# Mutating an antibody against a YARHG domain protein

The target, a YARHG domain-containing protein from Clostridium celatum: MEEDNCNLIKALEFVRASANFYPPISSDFVFPNSNSVLLSSSDVSSLNNWELIIATNEIYARYGYRFSISELQDHFNSKSWYVNITNPSNDIVFSDIEDANLKTIVKEKDSRVKDALMHDLGK

The starting antibody Fv: VH: QVQLQESGPGLVKPSETLSLTCTVSGGSISSGKWSWIRQPPGKGLEWIGYINLREGPSYNPSLKSRVTISVDTAKNQFSLNLNSVTAADTAVYYCARYVMGGDEFLFNLRYKFVWGQGTPVTVSS VL: DIVMTQSPLSLPVTPGEPASMSCRSSQSYEDDDGPTDVDWYLQKPGQSPQLLIYLNSHRASGVSDRFSGSGSGTNFTLKISRVEAEDVGVYYCMQNTPGQWTFGPGTKVDIK

Here is the predicted structure of the unmutated complex.
Amino acid sequence: MEEDNCNLIKALEFVRASANFYPPISSDFVFPNSNSVLLSSSDVSSLNNWELIIATNEIYARYGYRFSISELQDHFNSKSWYVNITNPSNDIVFSDIEDANLKTIVKEKDSRVKDALMHDLGK
Amino acid sequence: QVQLQESGPGLVKPSETLSLTCTVSGGSISSGKWSWIRQPPGKGLEWIGYINLREGPSYNPSLKSRVTISVDTAKNQFSLNLNSVTAADTAVYYCARYVMGGDEFLFNLRYKFVWGQGTPVTVSS
Amino acid sequence: DIVMTQSPLSLPVTPGEPASMSCRSSQSYEDDDGPTDVDWYLQKPGQSPQLLIYLNSHRASGVSDRFSGSGSGTNFTLKISRVEAEDVGVYYCMQNTPGQWTFGPGTKVDIK
Repeated sequence: MEEDNCNLIKALEFVRASANFYPPISSDFVFPNSNSVLLSSSDVSSLNNWELIIATNEIYARYGYRFSISELQDHFNSKSWYVNITNPSNDIVFSDIEDANLKTIVKEKDSRVKDALMHDLGK
Repeated sequence: QVQLQESGPGLVKPSETLSLTCTVSGGSISSGKWSWIRQPPGKGLEWIGYINLREGPSYNPSLKSRVTISVDTAKNQFSLNLNSVTAADTAVYYCARYVMGGDEFLFNLRYKFVWGQGTPVTVSS
Repeated sequence: DIVMTQSPLSLPVTPGEPASMSCRSSQSYEDDDGPTDVDWYLQKPGQSPQLLIYLNSHRASGVSDRFSGSGSGTNFTLKISRVEAEDVGVYYCMQNTPGQWTFGPGTKVDIK
């Protein structure tokens, strides 16, 4: 419980820091085909942190997911394809491709968070 | 909270079809990946296949020619048929539900994986 | 086809001591167009399996922080920082390629 709350705070700080540091993303999607084509590690490693966060969350947003993080909600509200559902479900059923792509993106995010911690400790 | 219960015959003759049903309670069959997994006596786990109502079934290649997984949405059940069984198909059979949680992914990704209690099946003449 | 192996197959442990076990896949998922992962499951005596770790290192909800997972490529490790009596059972790793899941043979953990 305490560790879960700590990890949540760190993840929120990562999202907000990335949203504030990098330019807004004006394209409709980071990965237009993430619902139908497998992503490789090289596809995701080329993204900046904010692009990586949006690439993850646009998979959710295609299902009308309502975000609690204002930076995410503001981003998707700016997209004409996004339909904000007033009663969102936390039990989205992703396709096999979407599941795999979410896992690929999370592994890249985990690597970046780990590298940032190791860099700070090495100072 | 989703609960799963396997049912079906405990004894099946060689060359016949093994038919099992998993009854889902506390949630809808329309959401999730619904899987069958088996465990021969004294041995490890073997994935048989799963069905996603959106995309249909996926099967273990070693069993694909003999296996069918199907859903009955009206009864909130999913089923396993395994054709042409032999003694090698003797096992405990589990049904299971997999779903990835819908929270903001980068800091609150949650897997939900719920198993039934398992039902023993013996293939014997 | 992907083959998962686990070592040791039998792991006697003493309560309060650390324990470690490994899992290896026959094929690197980083070389097959992106990283994949292993999950870890515990099957306690007489029970159905339960998810402990997903995505190599993420603890499932309600799992003690005594459990930790690591690894990449073809080699994965599960560690228990301090073994407790309720940790007895068989630990399975599983790879989850889309449309095909493969379990390892299991590591049986017993109290000495």

Heavy-chain CDR-H3 lies across the target's helices and reaches its loop at Tyr65 to Ile69. CDR-H1 and CDR-H2 meet the target's Val93 to Asp99, while the light chain sits by target Lys103, Lys107 and Asp110. Numbering is sequential along each chain.

Every structure and binding effect here is a computed prediction, not a measurement. Each mutant is made from, and compared with, the best design so far, called the template.

## 1. Heavy-chain p.Phe105Trp

This CDR-H3 mutation leaves predicted binding about the same. Phenylalanine only grazes target Asn57, while the larger tryptophan rests against target Leu8. The new contact brings no clear benefit, and the template stays.

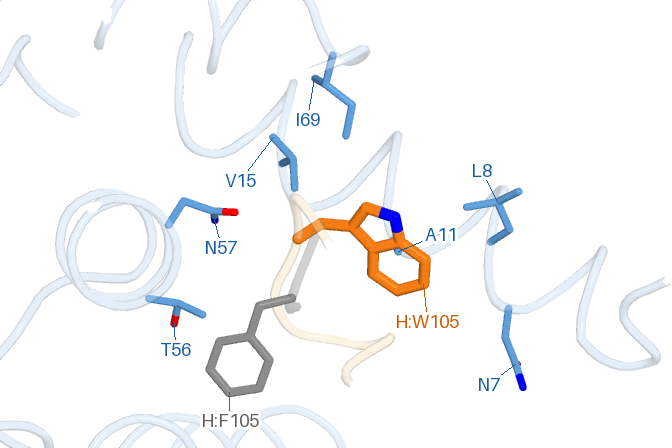
Heavy-chain p.Phe105Trp near target Leu8 and Asn57, with the old side chain gray, the new one orange and target residues blue. Only one of the repeated predictions is pictured each time, with dashes for its possible hydrogen bonds; the text counts only contacts that most of the models share.

## 2. Heavy-chain p.Leu53Asn/p.Gly102Tyr

Together, these mutations improve the modelled interface. Position 53 in CDR-H2 has no lasting target contact with either residue. In CDR-H3, Gly102 only skims the surface, whereas tyrosine lies against target Tyr60 and hydrogen-bonds to target Asn57. Filling that space is a plausible explanation, though this mutant cannot separate the two changes. Both enter the template.

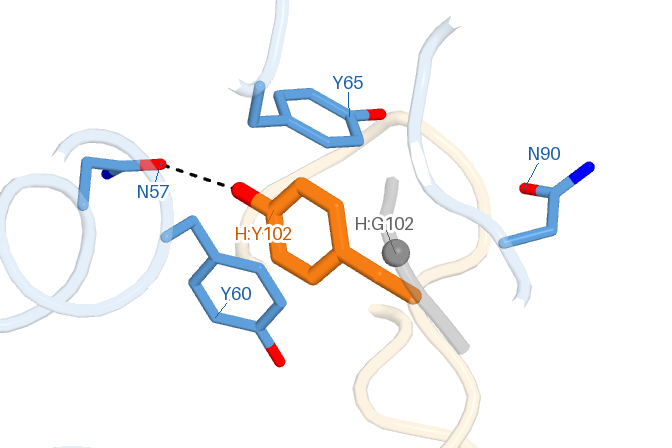
Heavy-chain p.Gly102Tyr with target Asn57, Tyr60, Tyr65 and Asn90.

## 3. Heavy-chain p.Phe107Lys

Predicted binding is weaker with lysine at this CDR-H3 position. The template's phenylalanine packs against target Phe14, but lysine merely brushes target Asn7 and Lys109. A flexible, charged side chain probably cannot replace the ring's hydrophobic contact, so Phe107 stays.

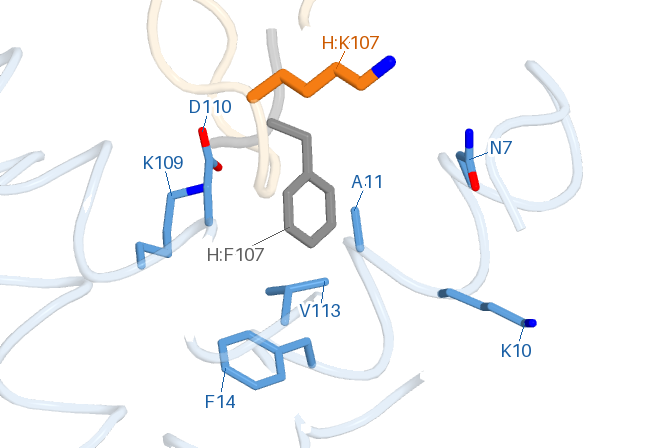
Heavy-chain p.Phe107Lys with target Asn7, Phe14 and Lys109.

## 4. Light-chain p.Asn96Asp

This CDR-L3 mutation is predicted to be advantageous. In the current template, asparagine makes only glancing contact with target Lys103. Aspartate, similar in shape but negatively charged, forms a salt bridge with it. That attraction apparently outweighs the repulsion from nearby target Asp99, and the mutation is carried forward.

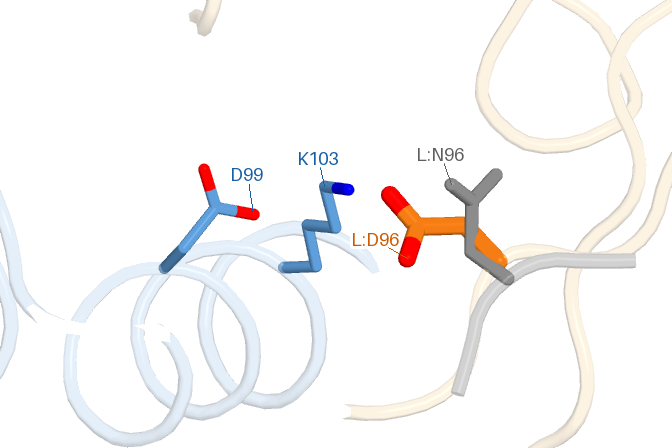
Light-chain p.Asn96Asp with target Asp99 and Lys103.

## 5. Heavy-chain p.Leu109Phe/p.Tyr111Asn

The modelled interface deteriorates with this CDR-H3 pair. Phenylalanine at 109 covers the same target residues as leucine: Leu102, Lys103 and Val106. The short asparagine at 111, however, gives up tyrosine's packing and hydrogen bond with target Lys103. That loss is the more visible suspect, but neither mutation is tested alone. Both are dropped.

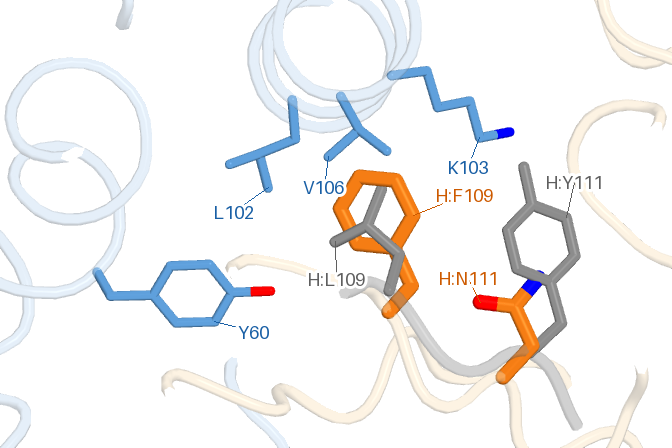
Heavy-chain p.Leu109Phe/p.Tyr111Asn with target Leu102, Lys103 and Val106.

## 6. Heavy-chain p.Asn108Thr

Threonine at this CDR-H3 position makes predicted binding stronger. Like asparagine, it hardly reaches target Val106 and Lys109, so the contacts do not explain the gain. Its branched side chain might influence the loop's shape, but that is conjecture. This mutant becomes the template.

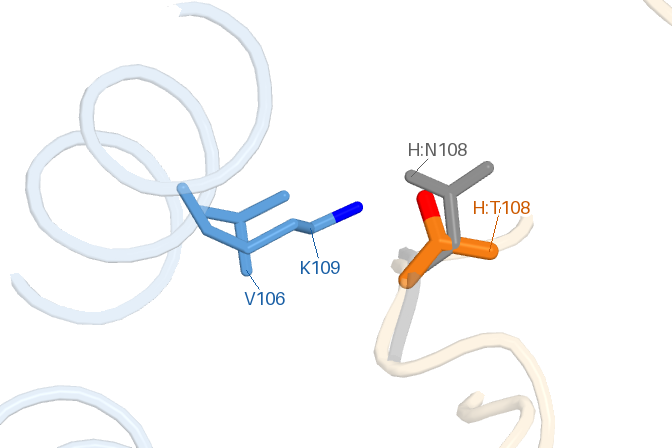
Heavy-chain p.Asn108Thr with target Val106 and Lys109.

## 7. Heavy-chain p.Phe105Trp

On the updated template, tryptophan is predicted to be tolerated, with no clear gain. Phe105 now sits against target Leu12, Ser68 and Ile69, and tryptophan meets the same residues. Either aromatic ring seems to serve, and phenylalanine remains.

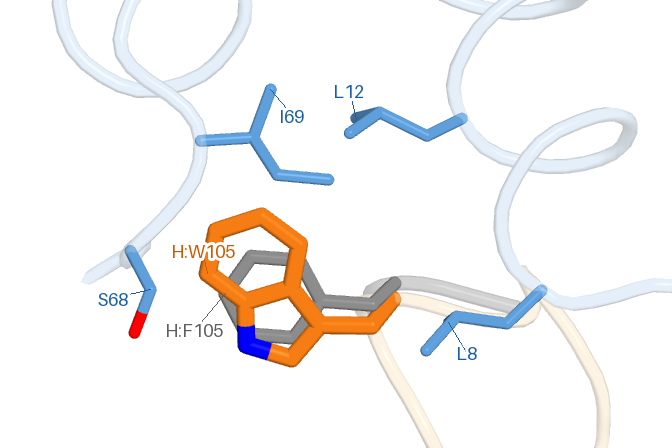
Heavy-chain p.Phe105Trp with target Leu8, Leu12, Ser68 and Ile69.

## 8. Heavy-chain p.Arg54Gly/p.Phe107Gly

Predicted binding is far weaker with these glycines. In CDR-H2, Arg54 forms a salt bridge with target Glu98, hydrogen-bonds to target Tyr63 and the Val93 backbone, and packs against that valine. Glycine keeps none of this.

Heavy-chain Phe107 by now nestles among target Phe14, Ile53, Thr56 and Lys109, and glycine retains only the backbone hydrogen bond to that lysine. Both losses probably matter, in unknown proportions, and the template is unchanged.

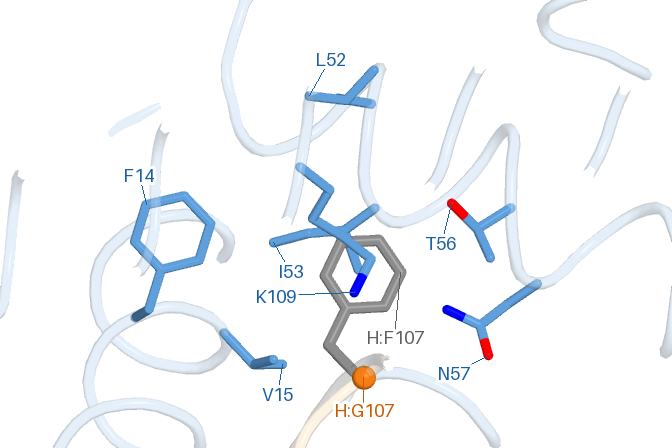
Heavy-chain p.Phe107Gly with target Phe14, Ile53, Thr56 and Lys109.

## 9. Heavy-chain p.Lys33Arg

The modelled interface is essentially unchanged by this CDR-H1 mutation. Arginine preserves lysine's salt bridges to target Asp96 and Asp99, though it also comes near the positive target Lys103. Either basic residue appears to suit this acidic patch, and lysine is kept.

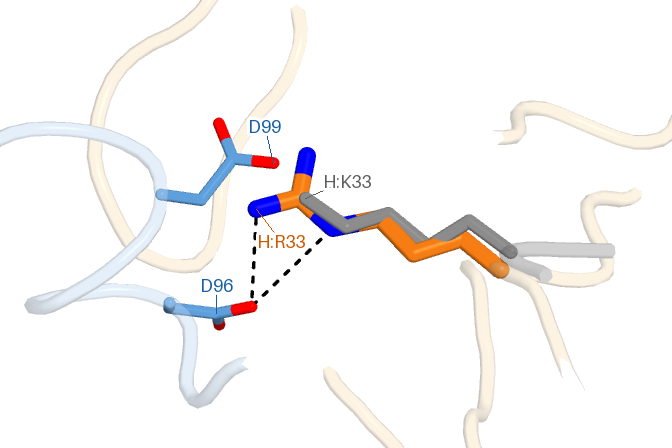
Heavy-chain p.Lys33Arg with target Asp96 and Asp99.

## 10. Heavy-chain p.Glu104Ile

This CDR-H3 mutation is predicted to be severely damaging. Glutamate hydrogen-bonds to target Tyr65 and the backbone of Ser68 and Ile69, while fitting against the target's Phe67, Ser68, Ile69 and Leu72. Isoleucine cannot make those bonds and scarcely meets the loop. Neighbouring heavy-chain Phe105 loses its hold there too. The carboxylate likely anchors this part of CDR-H3, and it stays.

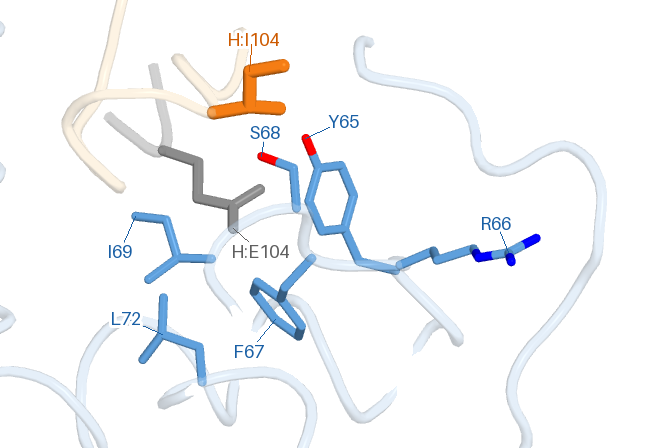
Heavy-chain p.Glu104Ile with target Tyr65, Phe67, Ser68, Ile69 and Leu72.

## 11. Heavy-chain p.Ser58Lys

Predicted binding holds steady with this CDR-H2 mutation. Serine has little contact with target Asp96, while lysine forms a salt bridge to it. That aspartate already pairs with heavy-chain Lys33, which may be why another partner adds so little. The mutation is not adopted.

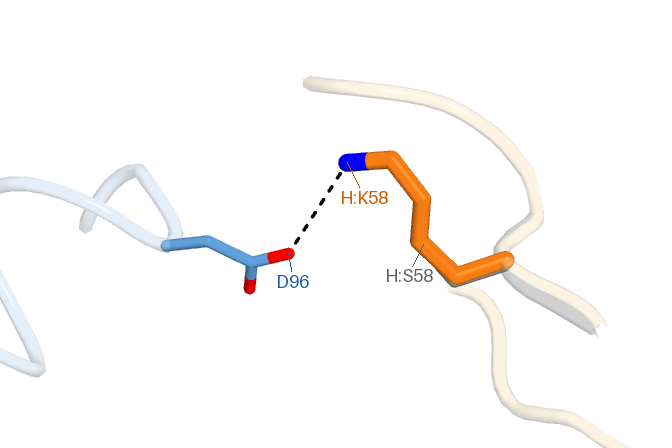
Heavy-chain p.Ser58Lys with target Asp96.

## 12. Heavy-chain p.Tyr102Leu

The modelled interface deteriorates sharply with leucine here. It still packs against target Tyr60 and Tyr65, and its backbone hydrogen-bonds to target Tyr60 and Asn90. Gone are tyrosine's contact with target Thr56 and hydrogen bond to Asn57, along with the bond from heavy-chain Glu104 to target Tyr65. Hydrophobic bulk alone seems insufficient, so tyrosine remains.

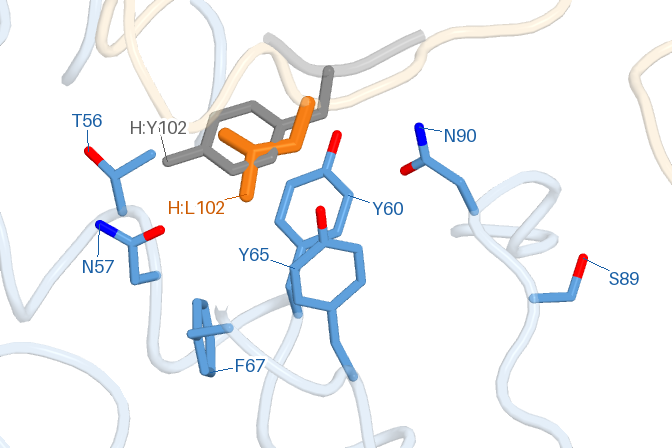
Heavy-chain p.Tyr102Leu with target Thr56, Asn57, Tyr60, Tyr65 and Asn90.

## 13. Heavy-chain p.Glu55Leu

This CDR-H2 mutation gives weaker predicted binding. Leucine keeps the contact with target Ser95 and removes a negative charge beside target Asp96, but it forfeits glutamate's hydrogen bond to that aspartate's backbone. Heavy-chain Arg54 also loses its salt bridge to target Glu98. The polar network appears worth the repulsion, and glutamate is retained.

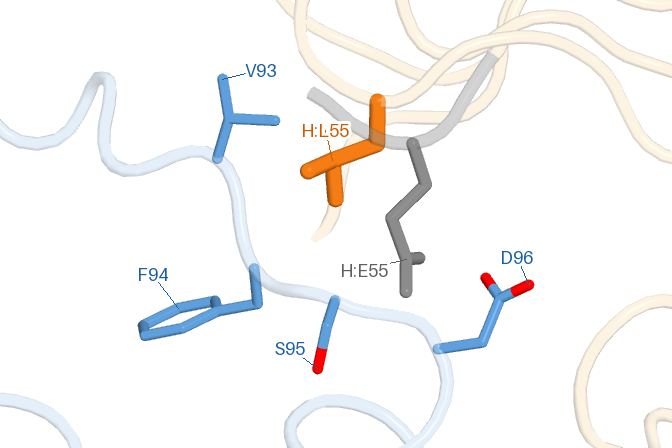
Heavy-chain p.Glu55Leu with target Val93, Ser95 and Asp96.

## 14. Heavy-chain p.Tyr98Lys

Lysine at this CDR-H3 position is predicted to be tolerated, without improvement. Tyrosine's hydrogen bond to target Asp99 disappears, and the new charge sits near target Lys103. Heavy-chain Lys33 loses its bridge to target Asp96, while heavy-chain Ser31 and Asn52 find new contacts at target Val93 and Phe94. The contacts do not clearly explain why these shifts balance. The template stays.

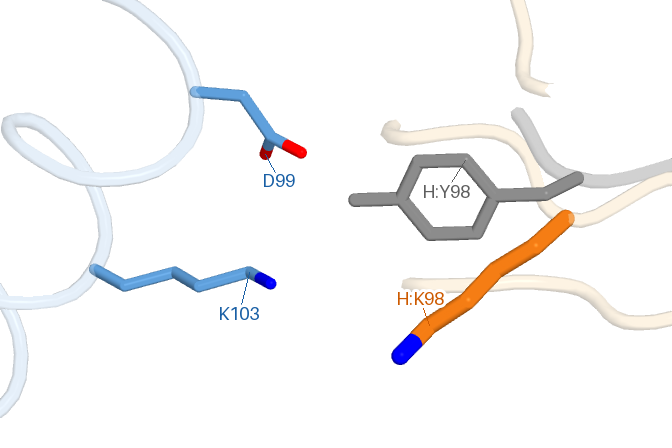
Heavy-chain p.Tyr98Lys with target Asp99 and Lys103.

## 15. Heavy-chain p.Tyr102Phe / light-chain p.Asp33Glu

For this pair, predicted binding is much weaker. Heavy-chain Phe102 rests against target Thr56, Asn57 and Tyr60, but lacks the hydroxyl that bonds to Asn57 and no longer packs on Tyr65. In CDR-L1, Asp33 only grazes target Ser41, and glutamate makes no stable contact. Farther away, heavy-chain Arg54 loses its bridge to target Glu98.

A role for the hydroxyl would agree with the leucine mutant, although the light-chain mutation may contribute. Neither change is kept.

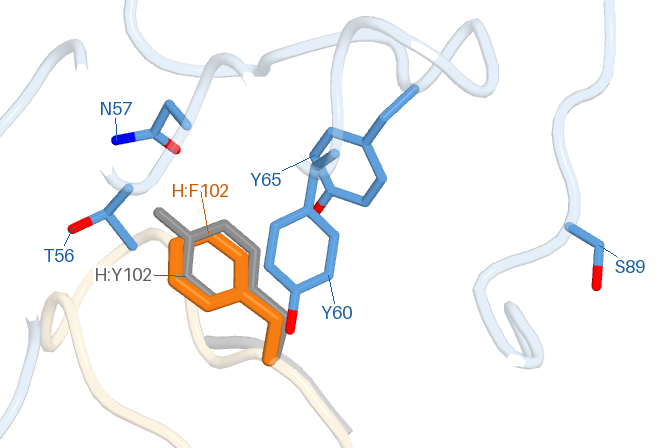
Heavy-chain p.Tyr102Phe with target Thr56, Asn57, Tyr60 and Tyr65.

## The final design

The best design is mutant 6, carrying heavy-chain p.Leu53Asn/p.Gly102Tyr/p.Asn108Thr and light-chain p.Asn96Asp. Its interface is modelled with confidence, and its predicted binding is far stronger than the starting antibody's.

Its sequence: VH: QVQLQESGPGLVKPSETLSLTCTVSGGSISSGKWSWIRQPPGKGLEWIGYINNREGPSYNPSLKSRVTISVDTAKNQFSLNLNSVTAADTAVYYCARYVMGYDEFLFTLRYKFVWGQGTPVTVSS VL: DIVMTQSPLSLPVTPGEPASMSCRSSQSYEDDDGPTDVDWYLQKPGQSPQLLIYLNSHRASGVSDRFSGSGSGTNFTLKISRVEAEDVGVYYCMQDTPGQWTFGPGTKVDIK

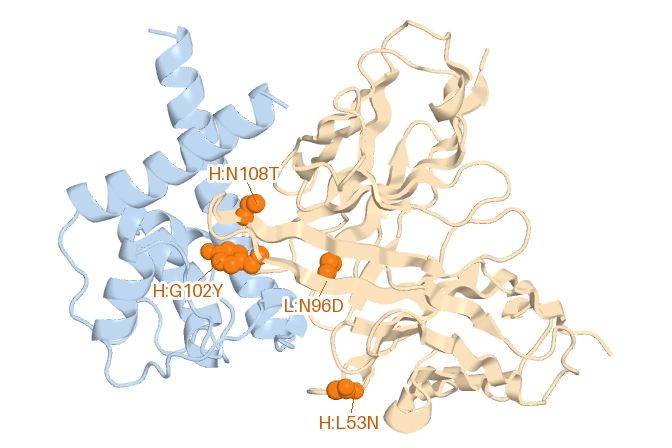
The final complex, with the target pale blue, the antibody pale orange and side chains that differ from the start as orange spheres.

## What this target wants

The predictions favor a CDR-H3 that combines packing with well-placed polar groups. On the heavy chain, that means tyrosine at 102 for target Asn57 and Tyr60, glutamate at 104 for the backbone of target Ser68 and Ile69, and phenylalanine at 107 for the patch around target Phe14. Position 105 accepts either aromatic tried, and threonine is preferred to asparagine at 108 for unclear reasons.

Around target Asp96 to Lys103, the predictions favor a basic residue at heavy-chain 33, glutamate at heavy-chain 55 and aspartate at light-chain 96. Heavy-chain Arg54 and Tyr111 also look worth keeping, though each is changed only as part of a pair.

The mutations to avoid are those that trade hydrogen-bonding side chains at heavy-chain 55, 102 or 104 for purely hydrophobic ones, or strip the ring from 107. Extra positive charge near the target's aspartates brings no predicted gain.